# Editing a nanobody against a thioredoxin family protein

The starting design is a 120-residue nanobody whose three binding loops, CDR1, CDR2 and CDR3, all meet a thioredoxin family protein from a Cyclobacteriaceae bacterium. Every structure and outcome here is a computed prediction, with no laboratory measurement behind it.

Target sequence: MEELNSENYTHAILAKEKPAVVMVKASWCSNCKAMMPVYEKVSEDLDDDANFFYLTVDDNEQLIRSLKIMGVPTTLFYRHGTLVNKKLGKLTAKSISKAIKPLISLSESEARNKEYRSLLSRLFGKK

Starting binder: QVQLQESGGGSVQAGGSLRLSCVASGSTSSIFLMDWYRQAPGKQRELVAGISRSGSTNYGDFVKGRFTISRDNAKNTVYLQMDSLKPEDTAVYYCAAMAKLRGGRFPEYWGHGTQVTVSS

Predicted complex (target, then binder):
Amino acid sequence: MEELNSENYTHAILAKEKPAVVMVKASWCSNCKAMMPVYEKVSEDLDDDANFFYLTVDDNEQLIRSLKIMGVPTTLFYRHGTLVNKKLGKLTAKSISKAIKPLISLSESEARNKEYRSLLSRLFGKK
Amino acid sequence: QVQLQESGGGSVQAGGSLRLSCVASGSTSSIFLMDWYRQAPGKQRELVAGISRSGSTNYGDFVKGRFTISRDNAKNTVYLQMDSLKPEDTAVYYCAAMAKLRGGRFPEYWGHGTQVTVSS
């Protein structure tokens, strides 16, 4: 499972064949340590369905800021370079699998139409 | 909690220099990133510069080497040295910080801003 940074992030999320999943974690985060075995198992079981990565806050603080990540663990779900879903907190294997399944068949235009927006952005009509 | 206080703003002629300061107080040991942002009237707030706890820096594209961010950890202070100022640099400049909290959260903290005005 490949670690991301500012140099390889864009290339990783633009993969055309499969969705990209990114777990954002930190060395000081106990919930991240608890989730990591679950994430690793899902990455093995669903290797044919998605590409799995992780991003560590440590040494990537500016990238974390630019991604508007406000806590860890956070899991990002991409299709065709578009962020479709963002889930804060510890996830189960079932929750991760359920988030991946609808991404597999999305076209590029469908993924753009489903681009993630924060709840506040949706409520206040930000374009 | 973290509180941020900016100082050093003011008016200057084009080509001049200003040094902004941001003093952090409160739970300062939890801060891992400090930034300067600016907002001109009618424009969106934009990143000017950032500095991490380890001293790693980044700059907005418009800076083009004219500004330098630095940090004095003993004083919990971040500086923005602004040289070769242009009228386009006229804006309110804000200090911001990201700090660790329990439960894996890292909220943003913001100062009240300081006005920088550059006359042609």

Residues are numbered sequentially along each chain, without an antibody numbering scheme. On a target helix, Glu61, Gln62 and Arg65 meet CDR1, CDR2 and parts of CDR3 and the framework, with Arg65 forming salt bridges to binder Asp35 and Glu108. Nearby, CDR3 lies against target loops bearing Trp28, Met70, Gly71 and Val72. Each step edits the best design so far, called the working design.

## Asp35 to Tyr, Ala96 to Gln and Arg105 to Ser

Asp35 in CDR1 forms a salt bridge with target Arg65. In CDR3, Ala96 grazes that arginine and Arg105 rests on target Leu88.

Predicted affinity falls sharply, and no reliable pose emerges. Removing a charge partner while crowding Arg65 could be responsible, but the three edits cannot be separated.

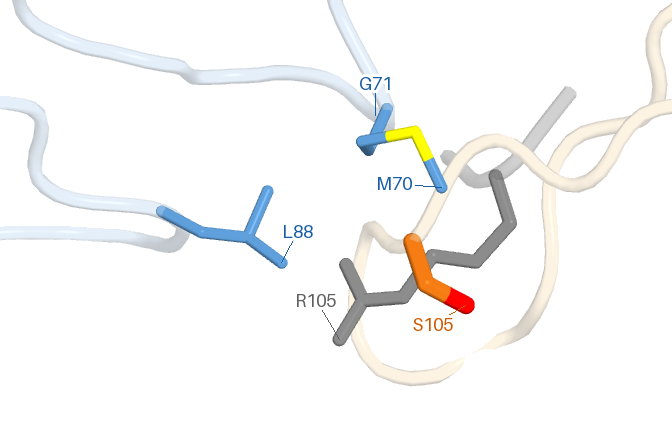
Arg105 to Ser is shown near target Met70, Gly71 and Leu88, with the old side chain gray, the new one orange and target residues blue. These views use one predicted model apiece and draw its polar contacts as dashes; the discussion ignores those that don't recur across predictions.

## Phe32 to Val

Phe32 in CDR1 packs against target Glu61.

The prediction classes this edit as affinity-reducing. Valine only brushes Glu61. Binder Met98 picks up target Glu61 and Ile64, while binder Phe106 loses Ile64 and Ile69. The shorter side chain probably leaves a gap that its neighbors fill imperfectly.

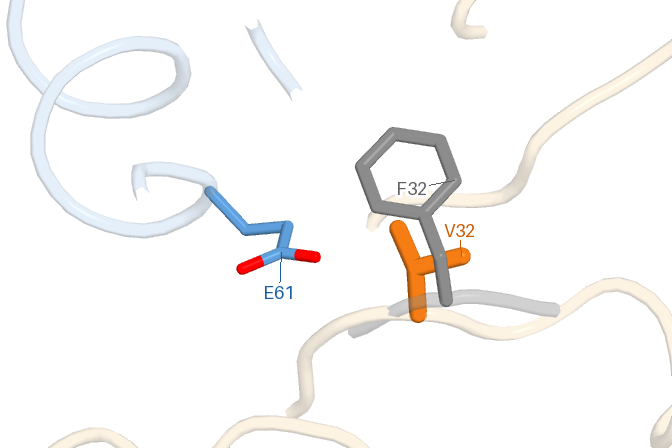
Phe32 to Val is shown beside target Glu61.

## Phe106 to His

Phe106 in CDR3 touches target Trp28, Val57, Ile64, Ile69, Met70, Gly71 and Val72, and makes a backbone hydrogen bond with Met70.

The histidine form is predicted to grip far less tightly and has no dependable pose. Histidine keeps a ring, but its polar nitrogens are probably costly to bury in this hydrophobic patch.

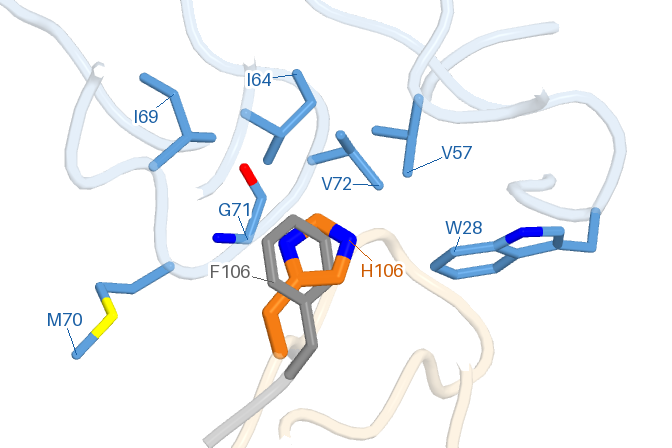
Phe106 to His, overlaid on the earlier pose, is shown among target Trp28, Ile64, Ile69, Met70 and Val72.

## Lys100 to Arg

Lys100 in CDR3 lies against target Trp28.

The modeled interface is plausibly more stable, and this becomes the working design. Arginine touches the same tryptophan, so the contacts alone do not explain the gain. Its flat, charged guanidinium group may sit better on the aromatic ring than lysine's amine does.

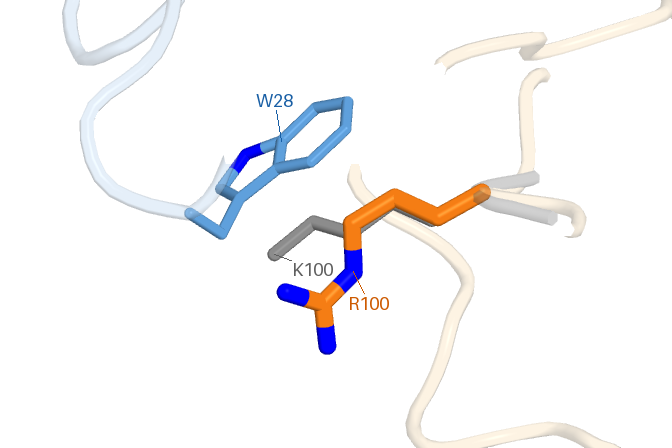
Lys100 to Arg is shown beside target Trp28.

## Phe32 to Leu, Asn58 to Gln and Arg100 to Thr

Phe32 now packs against target Val57 as well as Glu61. Asn58 in CDR2 meets target Gln62, and Arg100 covers Trp28.

Modeling suggests much looser binding, without a settled pose. Threonine may be too short to cover Trp28, though either accompanying edit could contribute.

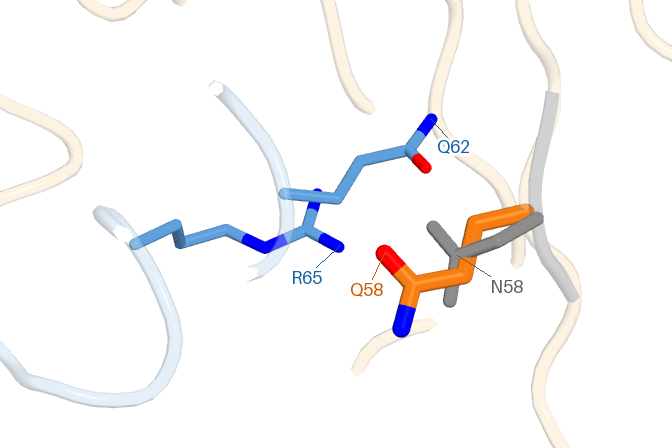
Asn58 to Gln, overlaid on the earlier pose, is shown near target Gln62 and Arg65.

## Phe32 to Tyr, Asn58 to Pro and Arg105 to Asn

Phe32 and Asn58 have the same partners as before, while Arg105 now only skims target Met70 and Gly71.

Computed affinity is far worse, and the binder cannot be placed with confidence. Proline might distort the strand at the end of CDR2, but this step isolates no cause.

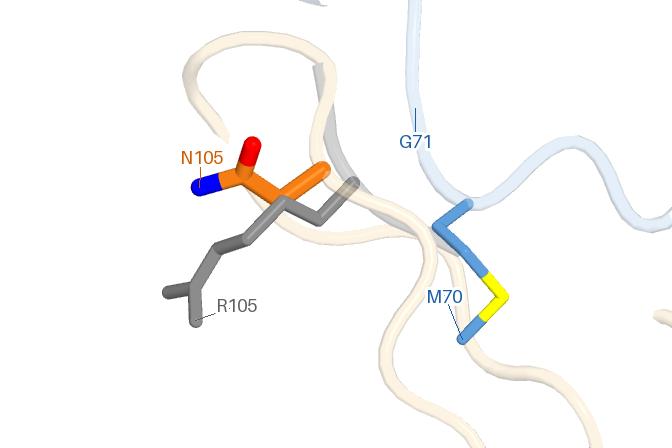
Arg105 to Asn is shown near target Met70 and Gly71.

## Asn58 to Thr, Ala96 to Ser and Met98 to Leu

Asn58 packs against target Gln62. In CDR3, Ala96 has no consistent partner and Met98 leans on target Arg65.

The combination is predicted to enhance affinity, and all three edits join the working design. Thr58 and Leu98 keep their predecessors' partners, while Ser96 adds a hydrogen bond to Arg65.

Elsewhere in the binder, Asp35 gains a hydrogen bond to Gln62, Tyr37 settles against Arg65 and Ser52 against Glu61. Asp35 loses its packing on Arg65, Ser56 its backbone hydrogen bond to Gln62, and Phe106 its contact with Val57. The fit around the helix may be better overall, but no single edit can take the credit.

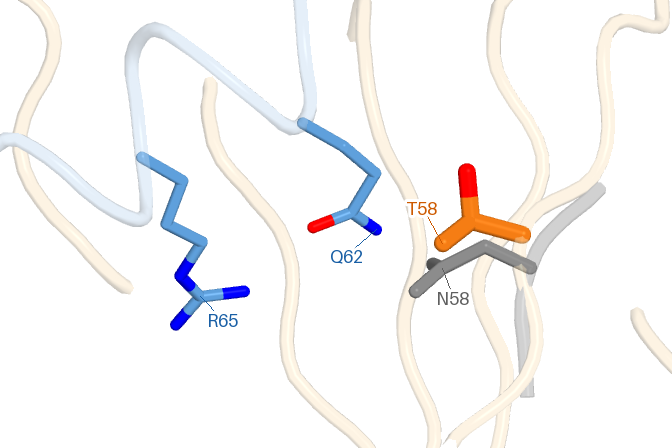
Asn58 to Thr is shown near target Gln62 and Arg65.

## Phe106 to Ile

Phe106 spans target Trp28, Ile64, Ile69, Met70, Gly71 and Val72.

The isoleucine form is expected to hold more tightly and becomes the working design. It keeps Trp28, Met70, Gly71 and the backbone hydrogen bond to Met70, but loses the other partners, so a better prediction need not mean more contacts. Unlike histidine, isoleucine is nonpolar, and its compact shape may let the loop settle with less strain.

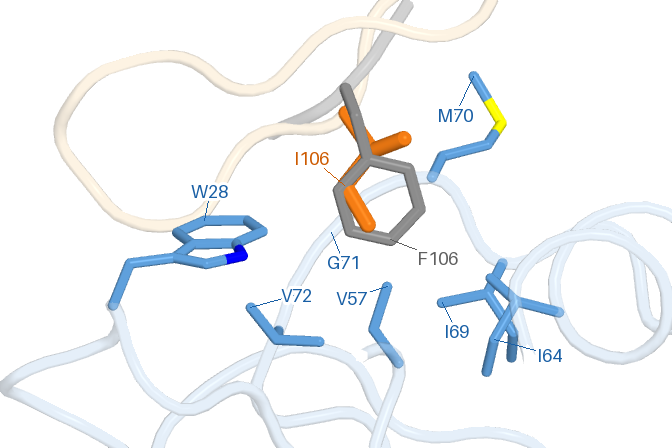
Phe106 to Ile is shown among target Trp28, Ile64, Ile69, Met70, Gly71 and Val72.

## Arg105 to Leu

Arg105 lightly touches target Trp28, Met70 and Gly71.

The modeled interface is about as stable as before, so the working design keeps arginine. Leucine makes the same glancing contacts, suggesting that the positive charge matters little here.

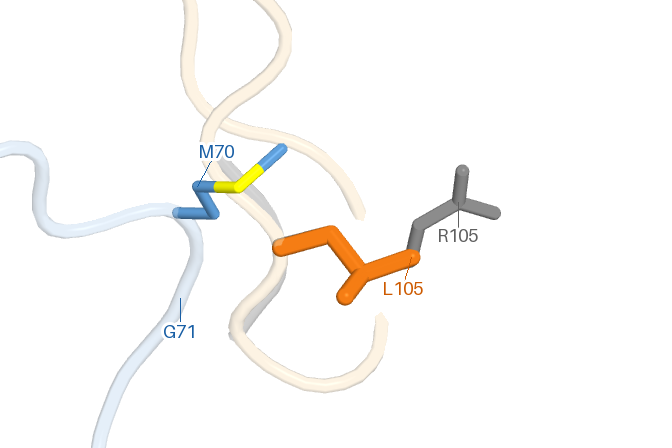
Arg105 to Leu is shown near target Met70 and Gly71.

## Leu98 to Tyr, Gly103 to Ala and Gly104 to His

Leu98 packs against target Arg65. Further along CDR3, Gly103 grazes target Val72 and Gly104 forms a backbone hydrogen bond with it.

The model points to much weaker binding and finds no convincing pose. All three edits add bulk, and two remove flexible glycines. Crowding or a reshaped loop could be responsible, with no way to assign blame.

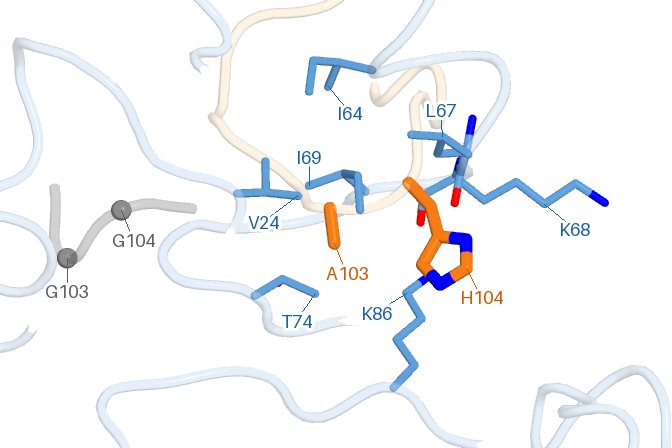
Gly103 to Ala and Gly104 to His, overlaid on the earlier pose, are shown near target Ile64, Leu67, Lys68 and Ile69.

## Gly104 to Val

This step changes only Gly104, the backbone partner of target Val72.

Predicted affinity worsens. The hydrogen bond survives, so the contacts offer no explanation. Glycine can adopt backbone angles that branched valine resists, and the loop may pay in strain to keep the bond.

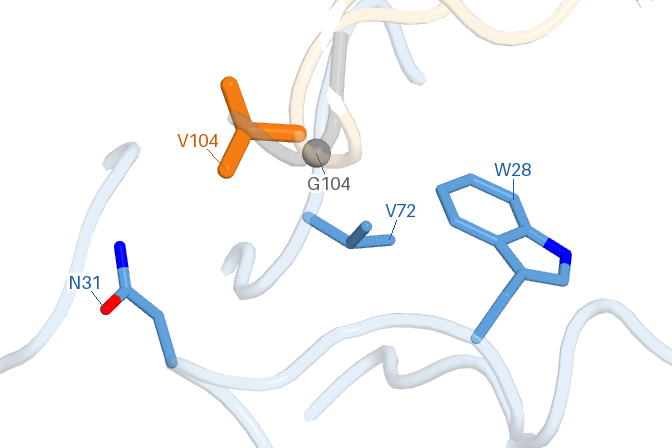
Gly104 to Val is shown near target Trp28, Asn31 and Val72.

## Phe32 to His, Leu33 to Asn and Ile106 to Tyr

Phe32 covers target Val57 and Glu61, and its CDR1 neighbor Leu33 lies across Glu61, Gln62 and Arg65. Ile106 meets Trp28, Met70 and Gly71.

The variant is classed as strongly affinity-reducing in the prediction, with no trustworthy pose. Each edit adds polarity to a nonpolar contact, so both parts of the interface may suffer, in unknown shares.

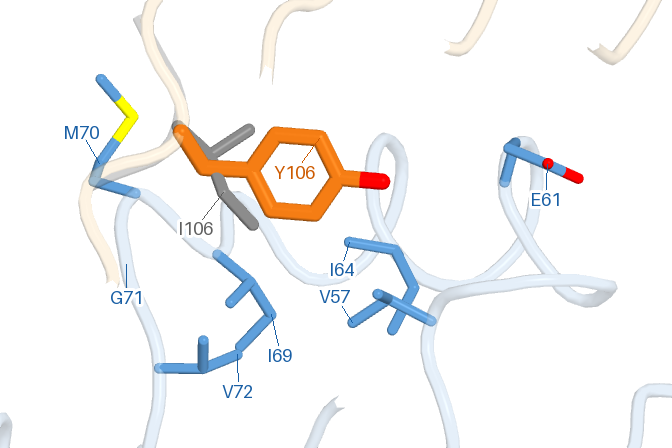
Ile106 to Tyr is shown among target Val57, Glu61, Ile64, Ile69, Met70 and Val72.

## Arg105 to Ser

Arg105, still brushing target Trp28, Met70 and Gly71, now changes to serine on its own.

This form is predicted to grip less tightly. Serine still skims Met70 and Gly71 but no longer reaches Trp28. Since leucine is tolerated, side-chain length or nonpolar surface probably matters more than charge, although such faint contacts are thin evidence.

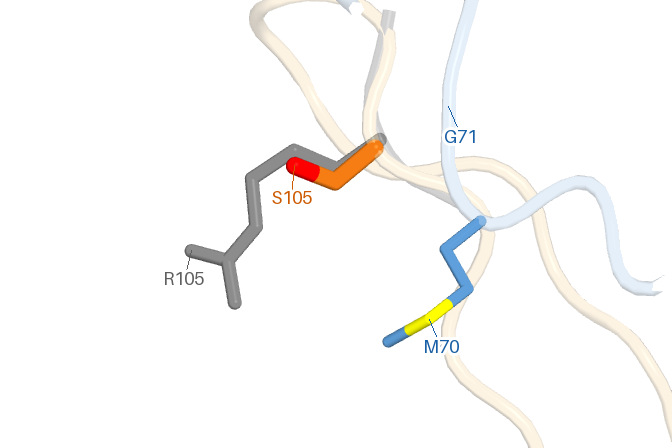
Arg105 to Ser is shown near target Met70 and Gly71.

## Leu98 to Asn

Leu98 rests against target Arg65.

The computed interface looks far less stable, even though asparagine forms a hydrogen bond to Arg65. Methionine and leucine both offer nonpolar packing to the arginine's long side chain. A hydrogen bond that competes with water is probably a poor replacement.

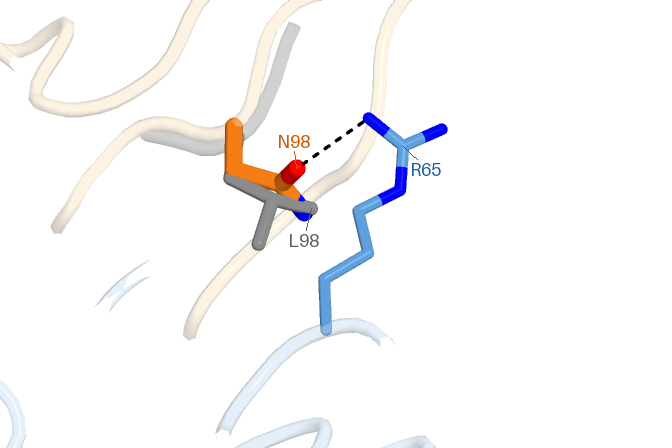
Leu98 to Asn is shown beside target Arg65.

## Ser96 to Glu

Ser96 is hydrogen-bonded to target Arg65.

The modeled complex indicates much looser binding. Glutamate hardly touches Arg65 and forms no salt bridge. Binder Asp35 also loses its hydrogen bond to Gln62, Ser52 its packing on Glu61, and Glu108 its packing on Arg65. Glutamate is probably too large for a spot that accepts alanine and serine, and it may repel the two acidic residues already there.

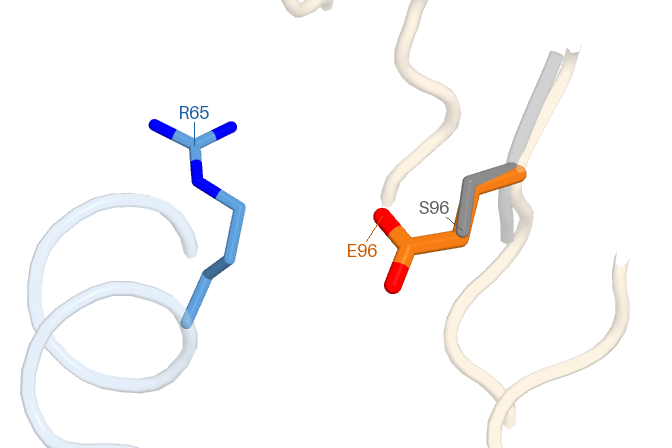
Ser96 to Glu is shown beside target Arg65.

## Ser52 to Ala

Ser52 in CDR2 packs against target Glu61.

Predicted affinity is roughly maintained, and the working design keeps serine. Alanine makes the same contact, so the hydroxyl appears dispensable.

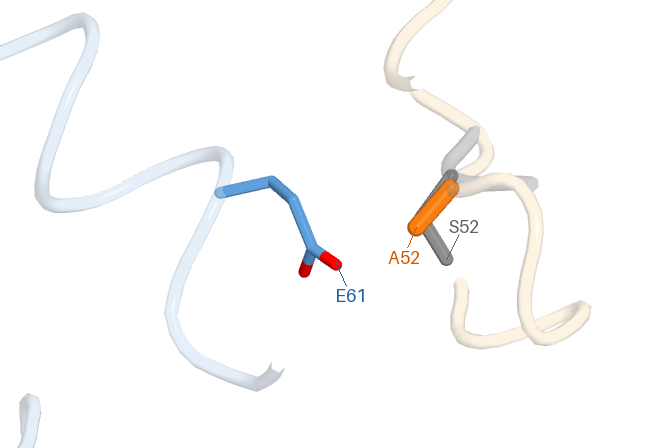
Ser52 to Ala is shown beside target Glu61.

## Ser52 to Met

The same serine against target Glu61 now gives way to a longer side chain.

The prediction marks this edit as strongly affinity-reducing and yields no reliable pose. With serine and alanine both accepted, the likely problem is that methionine has too little room.

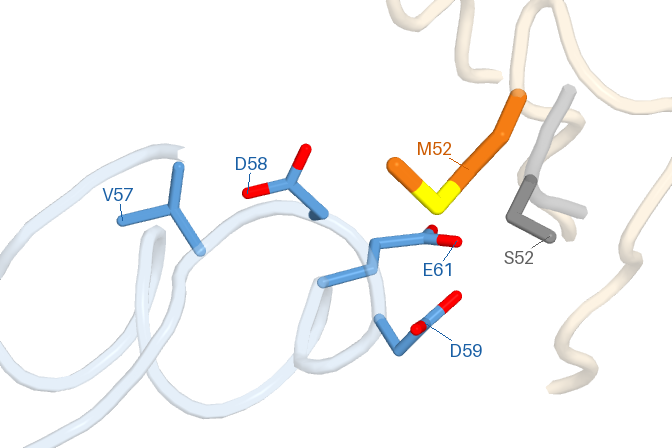
Ser52 to Met is shown near target Val57, Asp58, Asp59 and Glu61.

## Ile106 to Asp

Ile106 packs against target Trp28, Met70 and Gly71, with its backbone bonded to Met70.

The aspartate form is expected to hold far more weakly, and its placement is uncertain. Burying a charge in this hydrophobic patch is probably costly, in keeping with the histidine result.

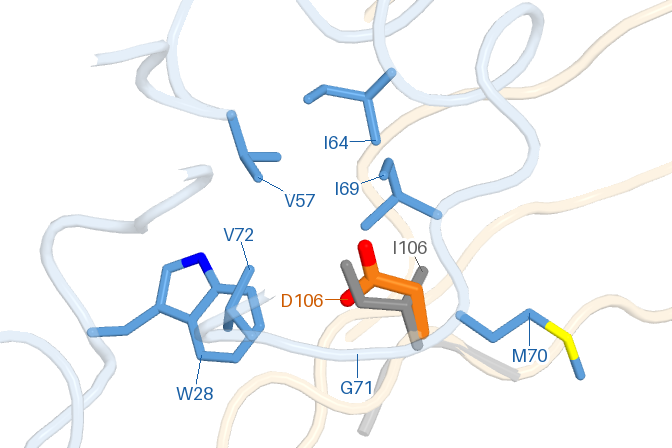
Ile106 to Asp, overlaid on the earlier pose, is shown among target Trp28, Ile64, Ile69, Met70 and Val72.

## The final design

The best design overall carries Asn58 to Thr, Ala96 to Ser, Met98 to Leu, Lys100 to Arg and Phe106 to Ile. It is predicted to bind far better than the starting design, with a confidently modeled interface.

Final binder: QVQLQESGGGSVQAGGSLRLSCVASGSTSSIFLMDWYRQAPGKQRELVAGISRSGSTTYGDFVKGRFTISRDNAKNTVYLQMDSLKPEDTAVYYCSALARLRGGRIPEYWGHGTQVTVSS

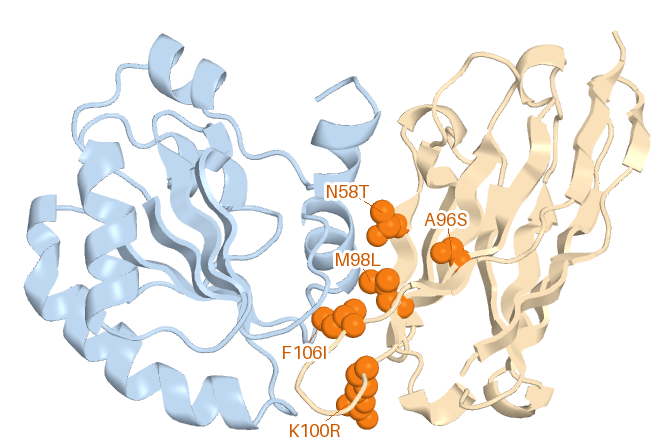
The final complex is shown with the target pale blue, the binder pale orange and the side chains that differ from the start as orange spheres.

## What this target wants from a binder

At the target helix, the predictions favor surrounding Arg65 with mixed chemistry: salt bridges from binder Asp35 and Glu108, nonpolar packing from Leu33, Tyr37 and Leu98, and a small residue such as serine at 96. Target Glu61 is best covered by a large side chain like Phe32 and a small one at 52. Target Gln62 meets binder Leu33, Asp35, Leu47 and Thr58. Thr58, Ser96 and Leu98 are supported as a group, and several of these contacts are never tested alone.

At the target loops, the predictions favor binder Arg100 against Trp28, glycine at 104 for the backbone bond to Val72, and a nonpolar residue at 106, with isoleucine ahead of phenylalanine. Position 105 accepts arginine or leucine.

The predictions disfavor polar or charged residues at 106, asparagine at 98, glutamate at 96, bulk at 52 and 104, and shrinking 32 or 105 to valine or serine, respectively. Throughout, they favor side chains that suit the size and polarity of their site over those that merely add a contact.